The target was a YbjN domain-containing protein from Avibacterium, possibly just one domain of it: MSNQYTAIELKETLLDQGYREVYIFNEDLVVVKAYGRTYLLGLYPDGDIQILYMLKENSPFSLSKINELNSDYRNASFFTGKDDENTLIVQFTITGLGEKLTPRKVVEGLERADAILRSVDFDDLLD

The starting binder was a 113-residue nanobody: QVQLQESGGGLVQAGGSLRLSCAASGNINIALYAGWYRQAPGKEREFVAAILWNGKTYYADSVKGRFTISRDNAKNTVYLQMNSLKPEDTAVYYCASEFYDYWGQGTQVTVSS

Computed backbone of the complex, before any changes:
């Protein structure tokens, strides 16, 4: 029995938990629109779920400020897009540590991602 | 004001090629996701191709090997190179960004036999 959610299973889980806009992009990728944002949820064979958020600005992000920001969070990584310094990418990983993630842990991961993003002053990160 | 603008459609003979472009206004994030969809008369809109932030590309089986999606982040533009066109490729082609939050008006592609 695999620890990995299927995309269909994850969508059903999130709908059951009260999310209203959950879309399957493909077998490994589910899109969740919640908390005023679009999140991309990647499904991994070991059962981990990676949450991705992206923000585009009209000015480049400061790499030194992003580096400092990364030191403040144990469960988030911040970086610019490939060849696109105007785009900030934020990654969060929900790790089951060898066990399948429960629906509660999936929801808590999304809630923590939202909480972290609300705590960041994105304008302060611009050059 | 148009936020995503497709261009490059037209009438082409079977076996021919077209290159579609989709220019996004500067605040639209094609770097996360950019996709092409198409809709033939009387049919539902169907997926054609997509490119993700990490550069990975995806294609519908019906176009794999004939169509190529690419992106120029500096120009905030995504492209669809369509080769070996067939009459069944006739449709209005739409670009989409930010996982379906933004859609263009569409550009008509007509492939004659």
């Amino acid at each position: 029995m695999s620890n990995q959610y299927t995309a269909i299973e994850l969508k059903e889980t999130l709908l059951d938990q009260g999310y209203r806009e959950v879309y399957i992009f493909n077998e490994d990728l589910v899109v969740v629109k919640a908390y005023g944002r679009t999140y991309l949820l990647g499904l991994y064979p070991d059962g981990d779920i990676q949450i991705l958020y992206m923000l585009k600005e009209n000015s480049p992000f400061s790499l030194s400020k992003i580096n400092e920001l990364n030191s403040d969070y144990r469960n988030a990584s911040f970086f610019t897009g490939k060849d696109d310094e105007n785009t900030l990418i934020v990654q969060f990983t929900i790790t089951g540590l060898g066990e399948k993630l429960t629906p509660r842990k999936v929801v808590e991961g999304l809630e923590r991602a939202d909480a972290i993003l609300r705590s960041v002053d994105f304008d302060d990160l611009l050059d | 004001q148009v936020q995503l603008q497709e261009s490059g459609g037209g009438l082409v003979q079977a076996g021919g090629s077209l290159r579609l472009s989709c220019a996004a206004s500067g605040n639209i994030n094609i770097a996360l996701y950019a996709g092409w969809y198409r809709q033939a008369p009387g049919k539902e809109r169907e997926f054609v191709a997509a490119i993700l932030w990490n550069g990975k590309t995806y294609y519908a089986d019906s176009v794999k090997g004939r169509f190529t999606i690419s992106r120029d982040n500096a120009k905030n533009t995504v492209y669809l190179q369509m080769n070996s066109l067939k009459p069944e490729d006739t449709a209005v082609y739409y670009c989409a960004s930010e996982f379906y939050d933004y859609w263009g008006q569409g550009t008509q592609v007509t492939v004659s036999s």

All structures and outcomes described here came from prediction, and none from experiment. Residues are numbered sequentially along each chain, without an antibody numbering scheme.

The site lay on the target's β-strands, where the hydrophobic F25, V31, L40, L52 and M54 sat near two lysines, K33 and K56. From the binder's CDR1, N29 rested against target K56, L32 against M54 and Y33 against F25. From CDR2, A50 and Y58 also met target F25, while W53 covered target L52 and M54. In CDR3, F99 lay against target F25, V31 and L40 and hydrogen-bonded through its backbone to K33, which also formed a salt bridge with binder D101.

Each mutant was made from the best design so far, called the baseline, and compared with it.

## Mutant 1: position 32

L32→I, in CDR1, was predicted to be neutral. Leucine and isoleucine both lay against target M54. They have the same size and similar hydrophobicity, so moving the branch point probably mattered little beside a flexible methionine. The starting design remained the baseline.

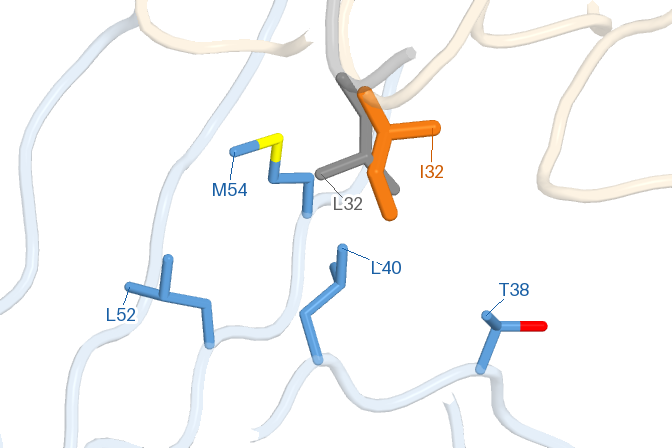
L32→I near target T38, L40, L52 and M54, with the old side chain in gray, the new one in orange and target residues in blue. The close-ups each come from a single predicted structure, whose polar contacts are dashed; a bond that most other predictions lack is treated as absent in the text.

## Mutant 2: positions 29, 32 and 101

N29→W and L32→F in CDR1, with D101→E in CDR3, gave a poorer predicted binder. The original residues had met target K56, M54 and K33, respectively, but the mutant could not be placed reliably. All three side chains grew, so crowding or a misaligned salt bridge was plausible, though no single change could be blamed.

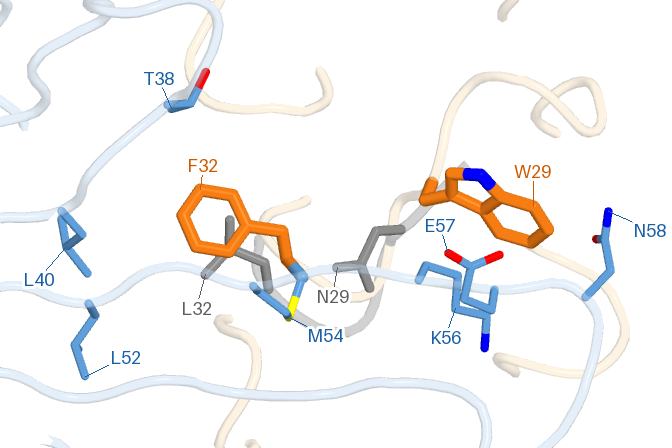
L32→F and N29→W near target L40, L52, M54 and K56.

## Mutant 3: positions 50 and 52

The CDR2 pair A50→G and L52→T ranked lower. Binder A50 had rested on target F25, and binder L52 had grazed target L29. The new binding geometry was uncertain. Both changes removed nonpolar carbon, which may have left this hydrophobic part of the target less well covered.

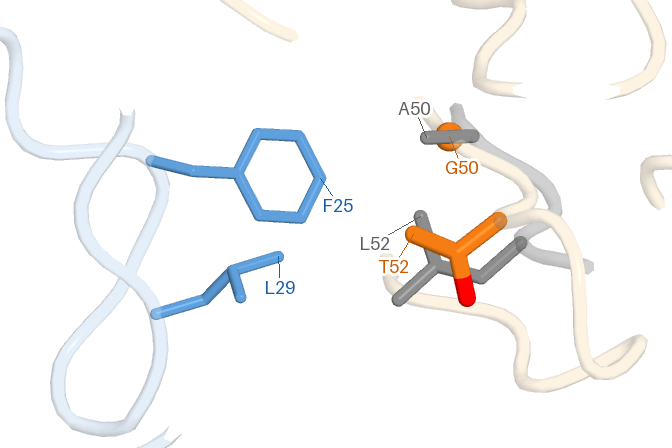
L52→T and A50→G near target F25 and L29.

## Mutant 4: positions 32, 55 and 99

Together, L32→I in CDR1, G55→D in CDR2 and F99→W in CDR3 were predicted to be strongly beneficial. Binder I32 still met target M54, and position 55 had no consistent contact before or after. W99 kept the phenylalanine's contacts with target F25, V31 and L40 and its backbone hydrogen bond to K33, and also reached target L29 and T38.

The larger indole ring appeared to cover more of the sheet. Since L32→I alone had been neutral, tryptophan was the likeliest source of the gain, but it was never separated from G55→D. All three changes entered the baseline.

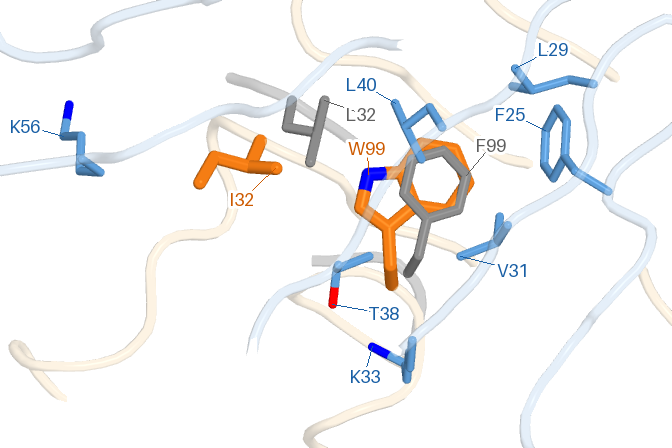
F99→W and L32→I with target F25, L29, V31, K33, T38, L40 and K56.

## Mutant 5: positions 32 and 99

With I32→Y and W99→Y, the design ranked far lower. Binder I32 had leaned on target M54 and W99 had spanned the patch around V31 and L40, but no dependable arrangement emerged for the tyrosines. Tyrosine is bulkier than isoleucine, smaller than tryptophan and tipped with a hydroxyl that is costly to bury, so it could have fitted poorly at either position.

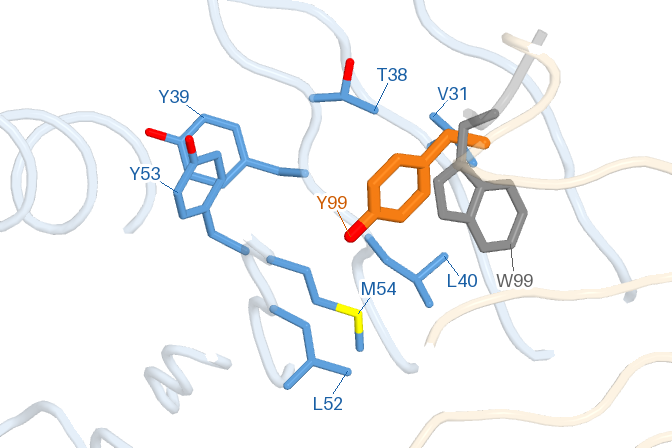
W99→Y near target V31, T38, L40, L52 and M54.

## Mutant 6: positions 31 and 98

A better predicted binder came from A31→G in CDR1 and E98→D in CDR3. Binder A31 had brushed target D84, whereas G31 brushed K56. The acid at 98 stayed in marginal contact with target K33. Such light contacts did not explain the gain, although glycine's backbone freedom or the shorter acid may have helped a loop settle. Both changes were carried forward.

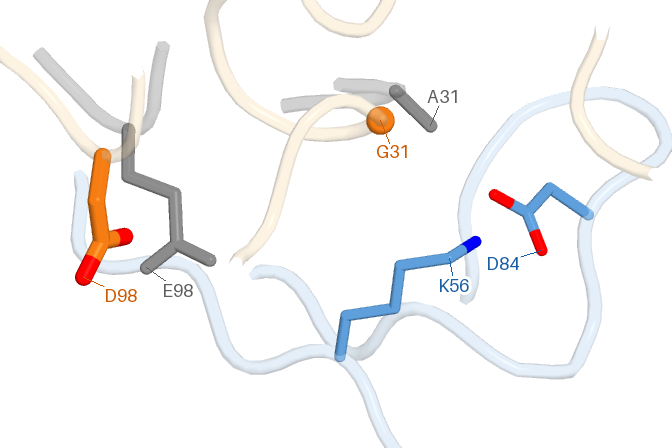
E98→D and A31→G with target K56 and D84.

## Mutant 7: positions 33, 99 and 100

Combining Y33→F in CDR1 with W99→F and Y100→T in CDR3 was predicted to be strongly deleterious. In the baseline, binder Y33 met target F25, W99 covered the patch from F25 to L40, and Y100 lay against target Y23. The mutant's placement was unresolved. It had lost a hydroxyl, part of one ring system and all of another, and their effects could not be separated.

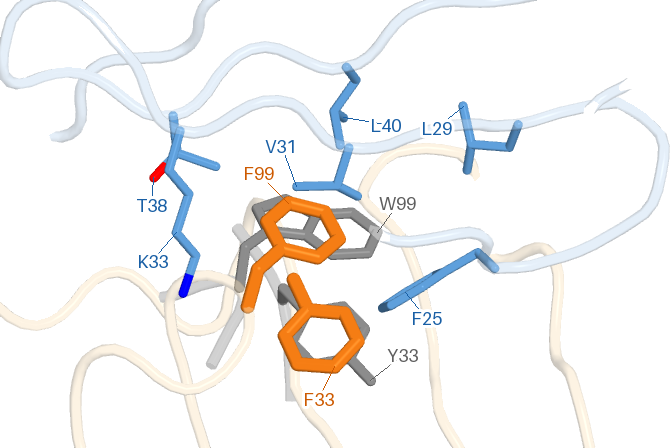
W99→F and Y33→F near target F25, L29, V31, K33, T38 and L40.

## Mutant 8: position 100

Y100→R on its own made a much poorer predicted binder. The tyrosine had rested against target Y23, and with arginine there was no trustworthy model of the complex. A flexible, charged chain was probably a poor substitute for a ring against that aromatic neighbor. It also brought positive charge into a loop that engaged target K33.

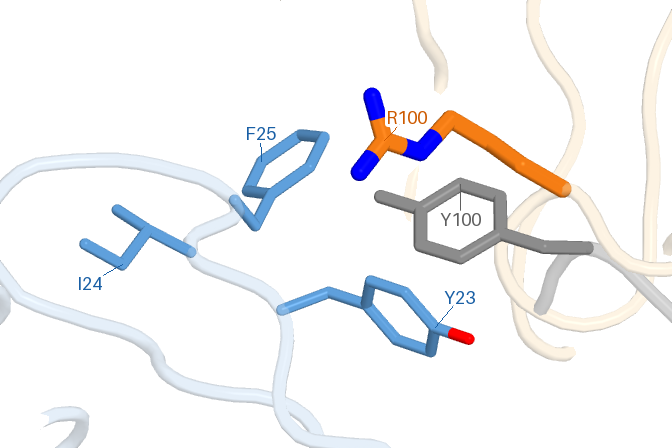
Y100→R near target Y23, I24 and F25.

## Mutant 9: positions 31 and 100

The mutant carrying G31→R and Y100→G ranked well below the baseline. Binder G31 had only skimmed target K56, while Y100 had contacted Y23, and the mutant's position on the target was unclear. Arginine may have been repelled by the lysine, and glycine left no side chain to meet Y23. Either could have accounted for the loss.

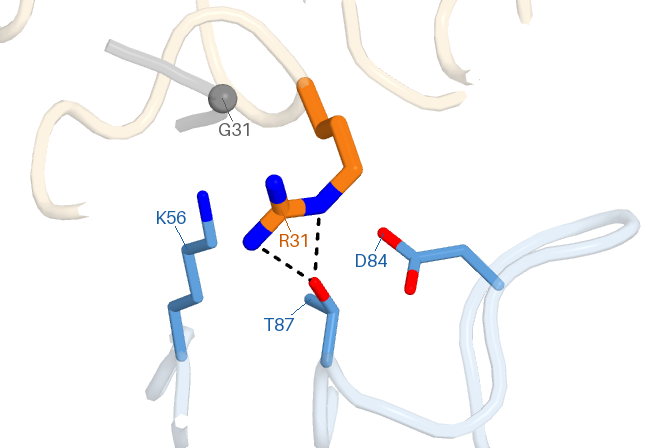
G31→R near target K56, D84 and T87.

## Mutant 10: position 52

L52→N, a single change in CDR2, was predicted to be highly deleterious. In this baseline, binder L52 sat against target F25, and with asparagine the binder had no well-defined placement. The two side chains are similar in size, but an amide needs hydrogen-bond partners that a phenyl ring supplies poorly. This suggested a need for nonpolar surface here, consistent with the threonine in mutant 3.

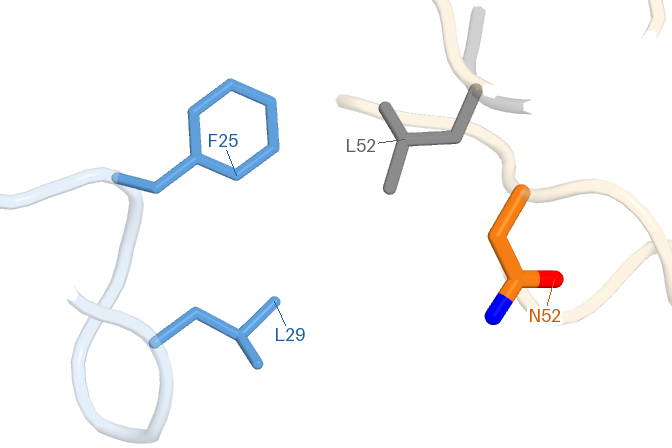
L52→N near target F25 and L29.

## Mutant 11: positions 53 and 58

Changing W53→L and Y58→W in CDR2 yielded a far poorer predicted binder. Binder W53 had spread over target L40, L52 and M54, and Y58 had flanked F25. The replacements' contacts could not be established. Leucine may have been too small to cover its patch, or tryptophan too large for the space beside F25.

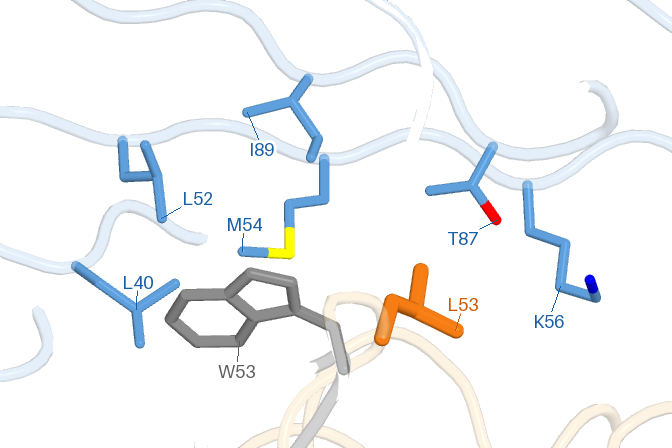
W53→L near target L40, L52, M54, K56, T87 and I89.

## Mutant 12: position 101

D101→N ranked lower than the baseline. The aspartate's salt bridge with target K33 became a hydrogen bond from asparagine. This was an informative comparison, because the side chain kept nearly the same shape and the same partner while losing its charge. Electrostatic attraction to the lysine therefore seemed to add something beyond hydrogen bonding.

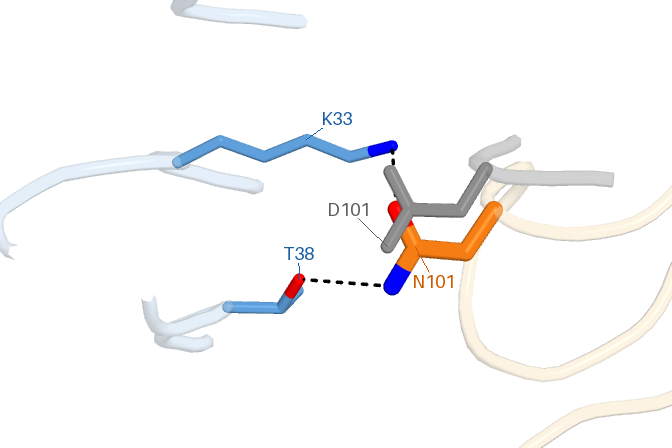
D101→N near target K33 and T38.

## Mutant 13: position 28

I28→T, in CDR1, was predicted to be beneficial. Neither residue made lasting contact with the target, so the interface contacts offered no explanation. Threonine keeps isoleucine's β-branching but is smaller and more polar, which may have suited the loop or its exposure to solvent. The change joined the baseline.

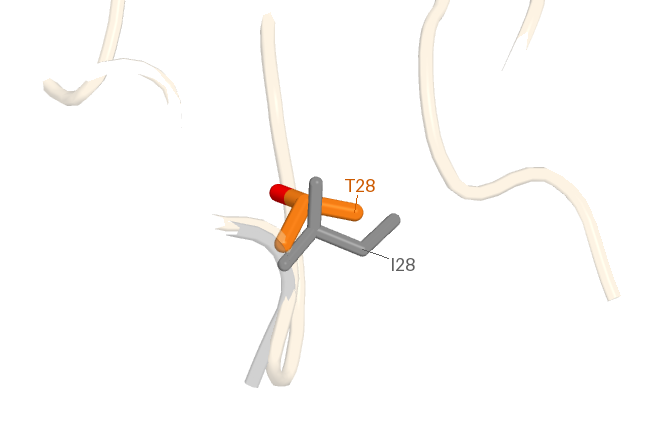
I28→T, with no target residue close enough to be drawn.

## Mutant 14: positions 32, 33 and 98

I32→L and Y33→F in CDR1, plus D98→S in CDR3, ranked much lower. Binder L32 kept target M54 and added L40, F33 still met F25, and S98 lost the aspartate's faint contact with K33. These modest shifts hardly explained so large a drop. Leucine and isoleucine had been interchangeable in mutant 1, which cast suspicion on the missing hydroxyl at 33 or the missing charge at 98, but neither was tested alone.

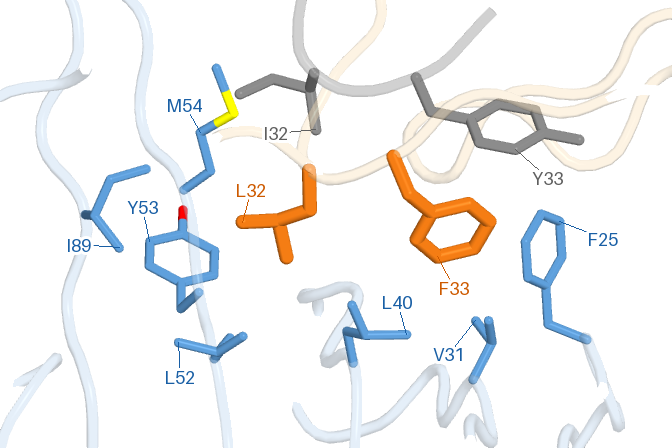
I32→L and Y33→F near target F25, V31, L40, L52 and M54.

## Mutant 15: positions 33, 52 and 100

The combination of Y33→M, L52→Y and Y100→F was a much poorer predicted binder. Binder Y33 and L52 had both bordered target F25, and Y100 had met Y23. The mutant could not be docked with any certainty. Removing one ring and adding another beside F25 may have spoiled the fit there, so this mutant did not settle whether phenylalanine could serve at 100.

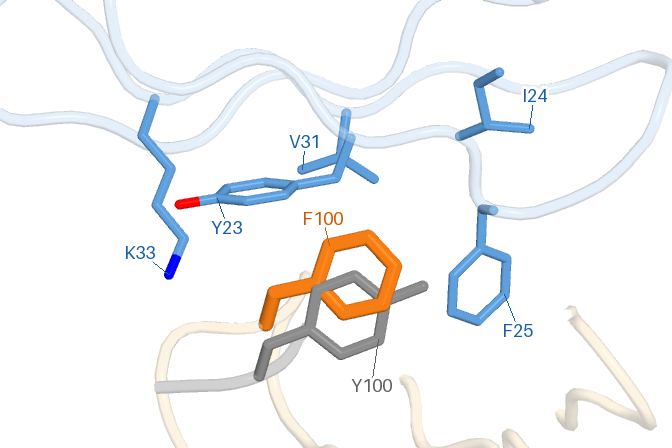
Y100→F near target Y23, I24, F25, V31 and K33.

## Mutant 16: positions 53, 58 and 99

W53→L, Y58→F and W99→F together were predicted to be severely deleterious. Binder W53 and W99 had covered neighboring patches that shared target L40, while Y58 met F25. No convincing complex was obtained for the mutant. Shrinking both tryptophans probably sacrificed considerable hydrophobic contact, although the loss of the hydroxyl at 58 may also have contributed.

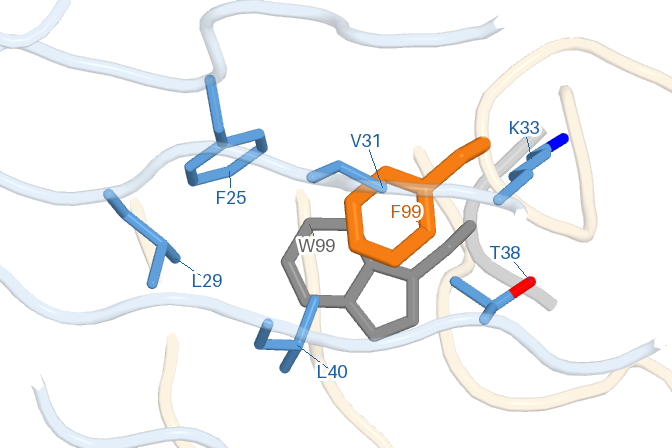
W99→F near target F25, L29, V31, K33, T38 and L40.

## Mutant 17: position 99

Alone, W99→I ranked far lower. Tryptophan had reached target F25, L29, V31, T38 and L40, with its backbone bonded to K33, whereas the isoleucine mutant lacked a reliable binding mode. Hydrophobicity by itself was evidently insufficient. A broad, flat ring system seemed to suit this stretch of sheet better than a compact, branched chain.

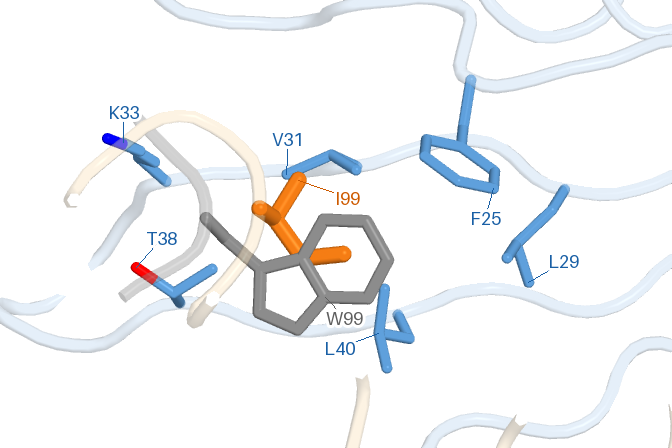
W99→I near target F25, L29, V31, K33, T38 and L40.

## Mutant 18: positions 99 and 100

Pairing W99→F with Y100→G gave a considerably poorer predicted binder. These adjacent CDR3 residues had covered the target from Y23 across F25 to L40, and the mutant's contacts were indeterminate. Less aromatic surface and a more flexible loop were both plausible causes, in line with the earlier changes at these positions.

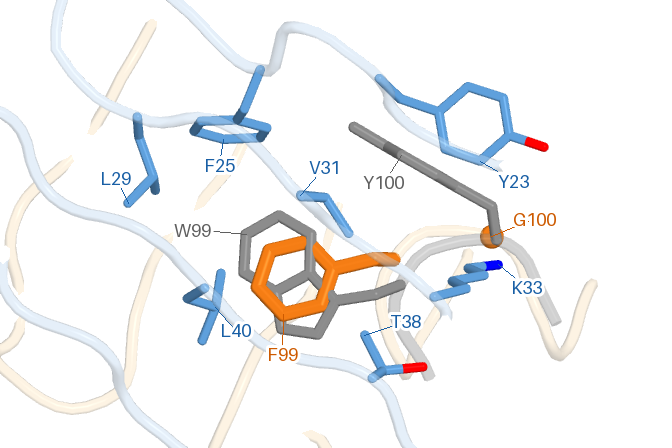
W99→F and Y100→G near target Y23, F25, L29, V31, K33, T38 and L40.

## The resulting design

The best design overall was mutant 13, which carried I28→T, A31→G, L32→I, G55→D, E98→D and F99→W. It ranked far higher than the starting nanobody, and its predicted interface was of moderate confidence.

Its sequence was: QVQLQESGGGLVQAGGSLRLSCAASGNTNIGIYAGWYRQAPGKEREFVAAILWNDKTYYADSVKGRFTISRDNAKNTVYLQMNSLKPEDTAVYYCASDWYDYWGQGTQVTVSS

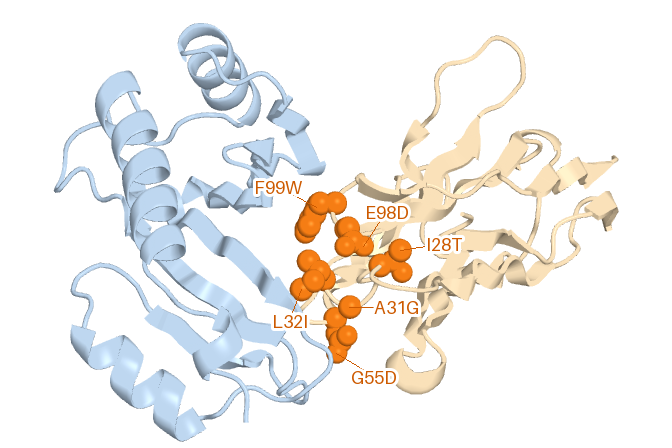
The whole final complex, with the target in pale blue, the binder in pale orange and the side chains that differ from the start as orange spheres.

## What the target wanted from a binder

The predictions favored broad hydrophobic coverage of the target's strands, with a negative charge beside K33. The clearest preferences were in the binder's CDR3: tryptophan at 99 over target F25, L29, V31, T38 and L40, tyrosine at 100 against Y23, and aspartate at 101 paired with K33. In CDR2, they favored nonpolar leucine at 52 beside target F25.

Binder Y33, A50 and Y58 also surrounded target F25, W53 covered target L40, L52 and M54, and N29 met K56. Keeping these was favored, though they were only changed in combinations. Binder position 32 accepted leucine or isoleucine against target M54, while mutants with an aromatic residue there ranked lower. Away from the main contacts, the predictions preferred binder T28 and the G31 and D98 pair, for reasons that remained unclear.

The predictions argued against a smaller side chain at binder position 99, arginine at 100, a neutral amide at 101 and small polar residues at 52. They also advised caution with the binder's interface tyrosines and tryptophans, since every mutant that replaced one ranked far lower.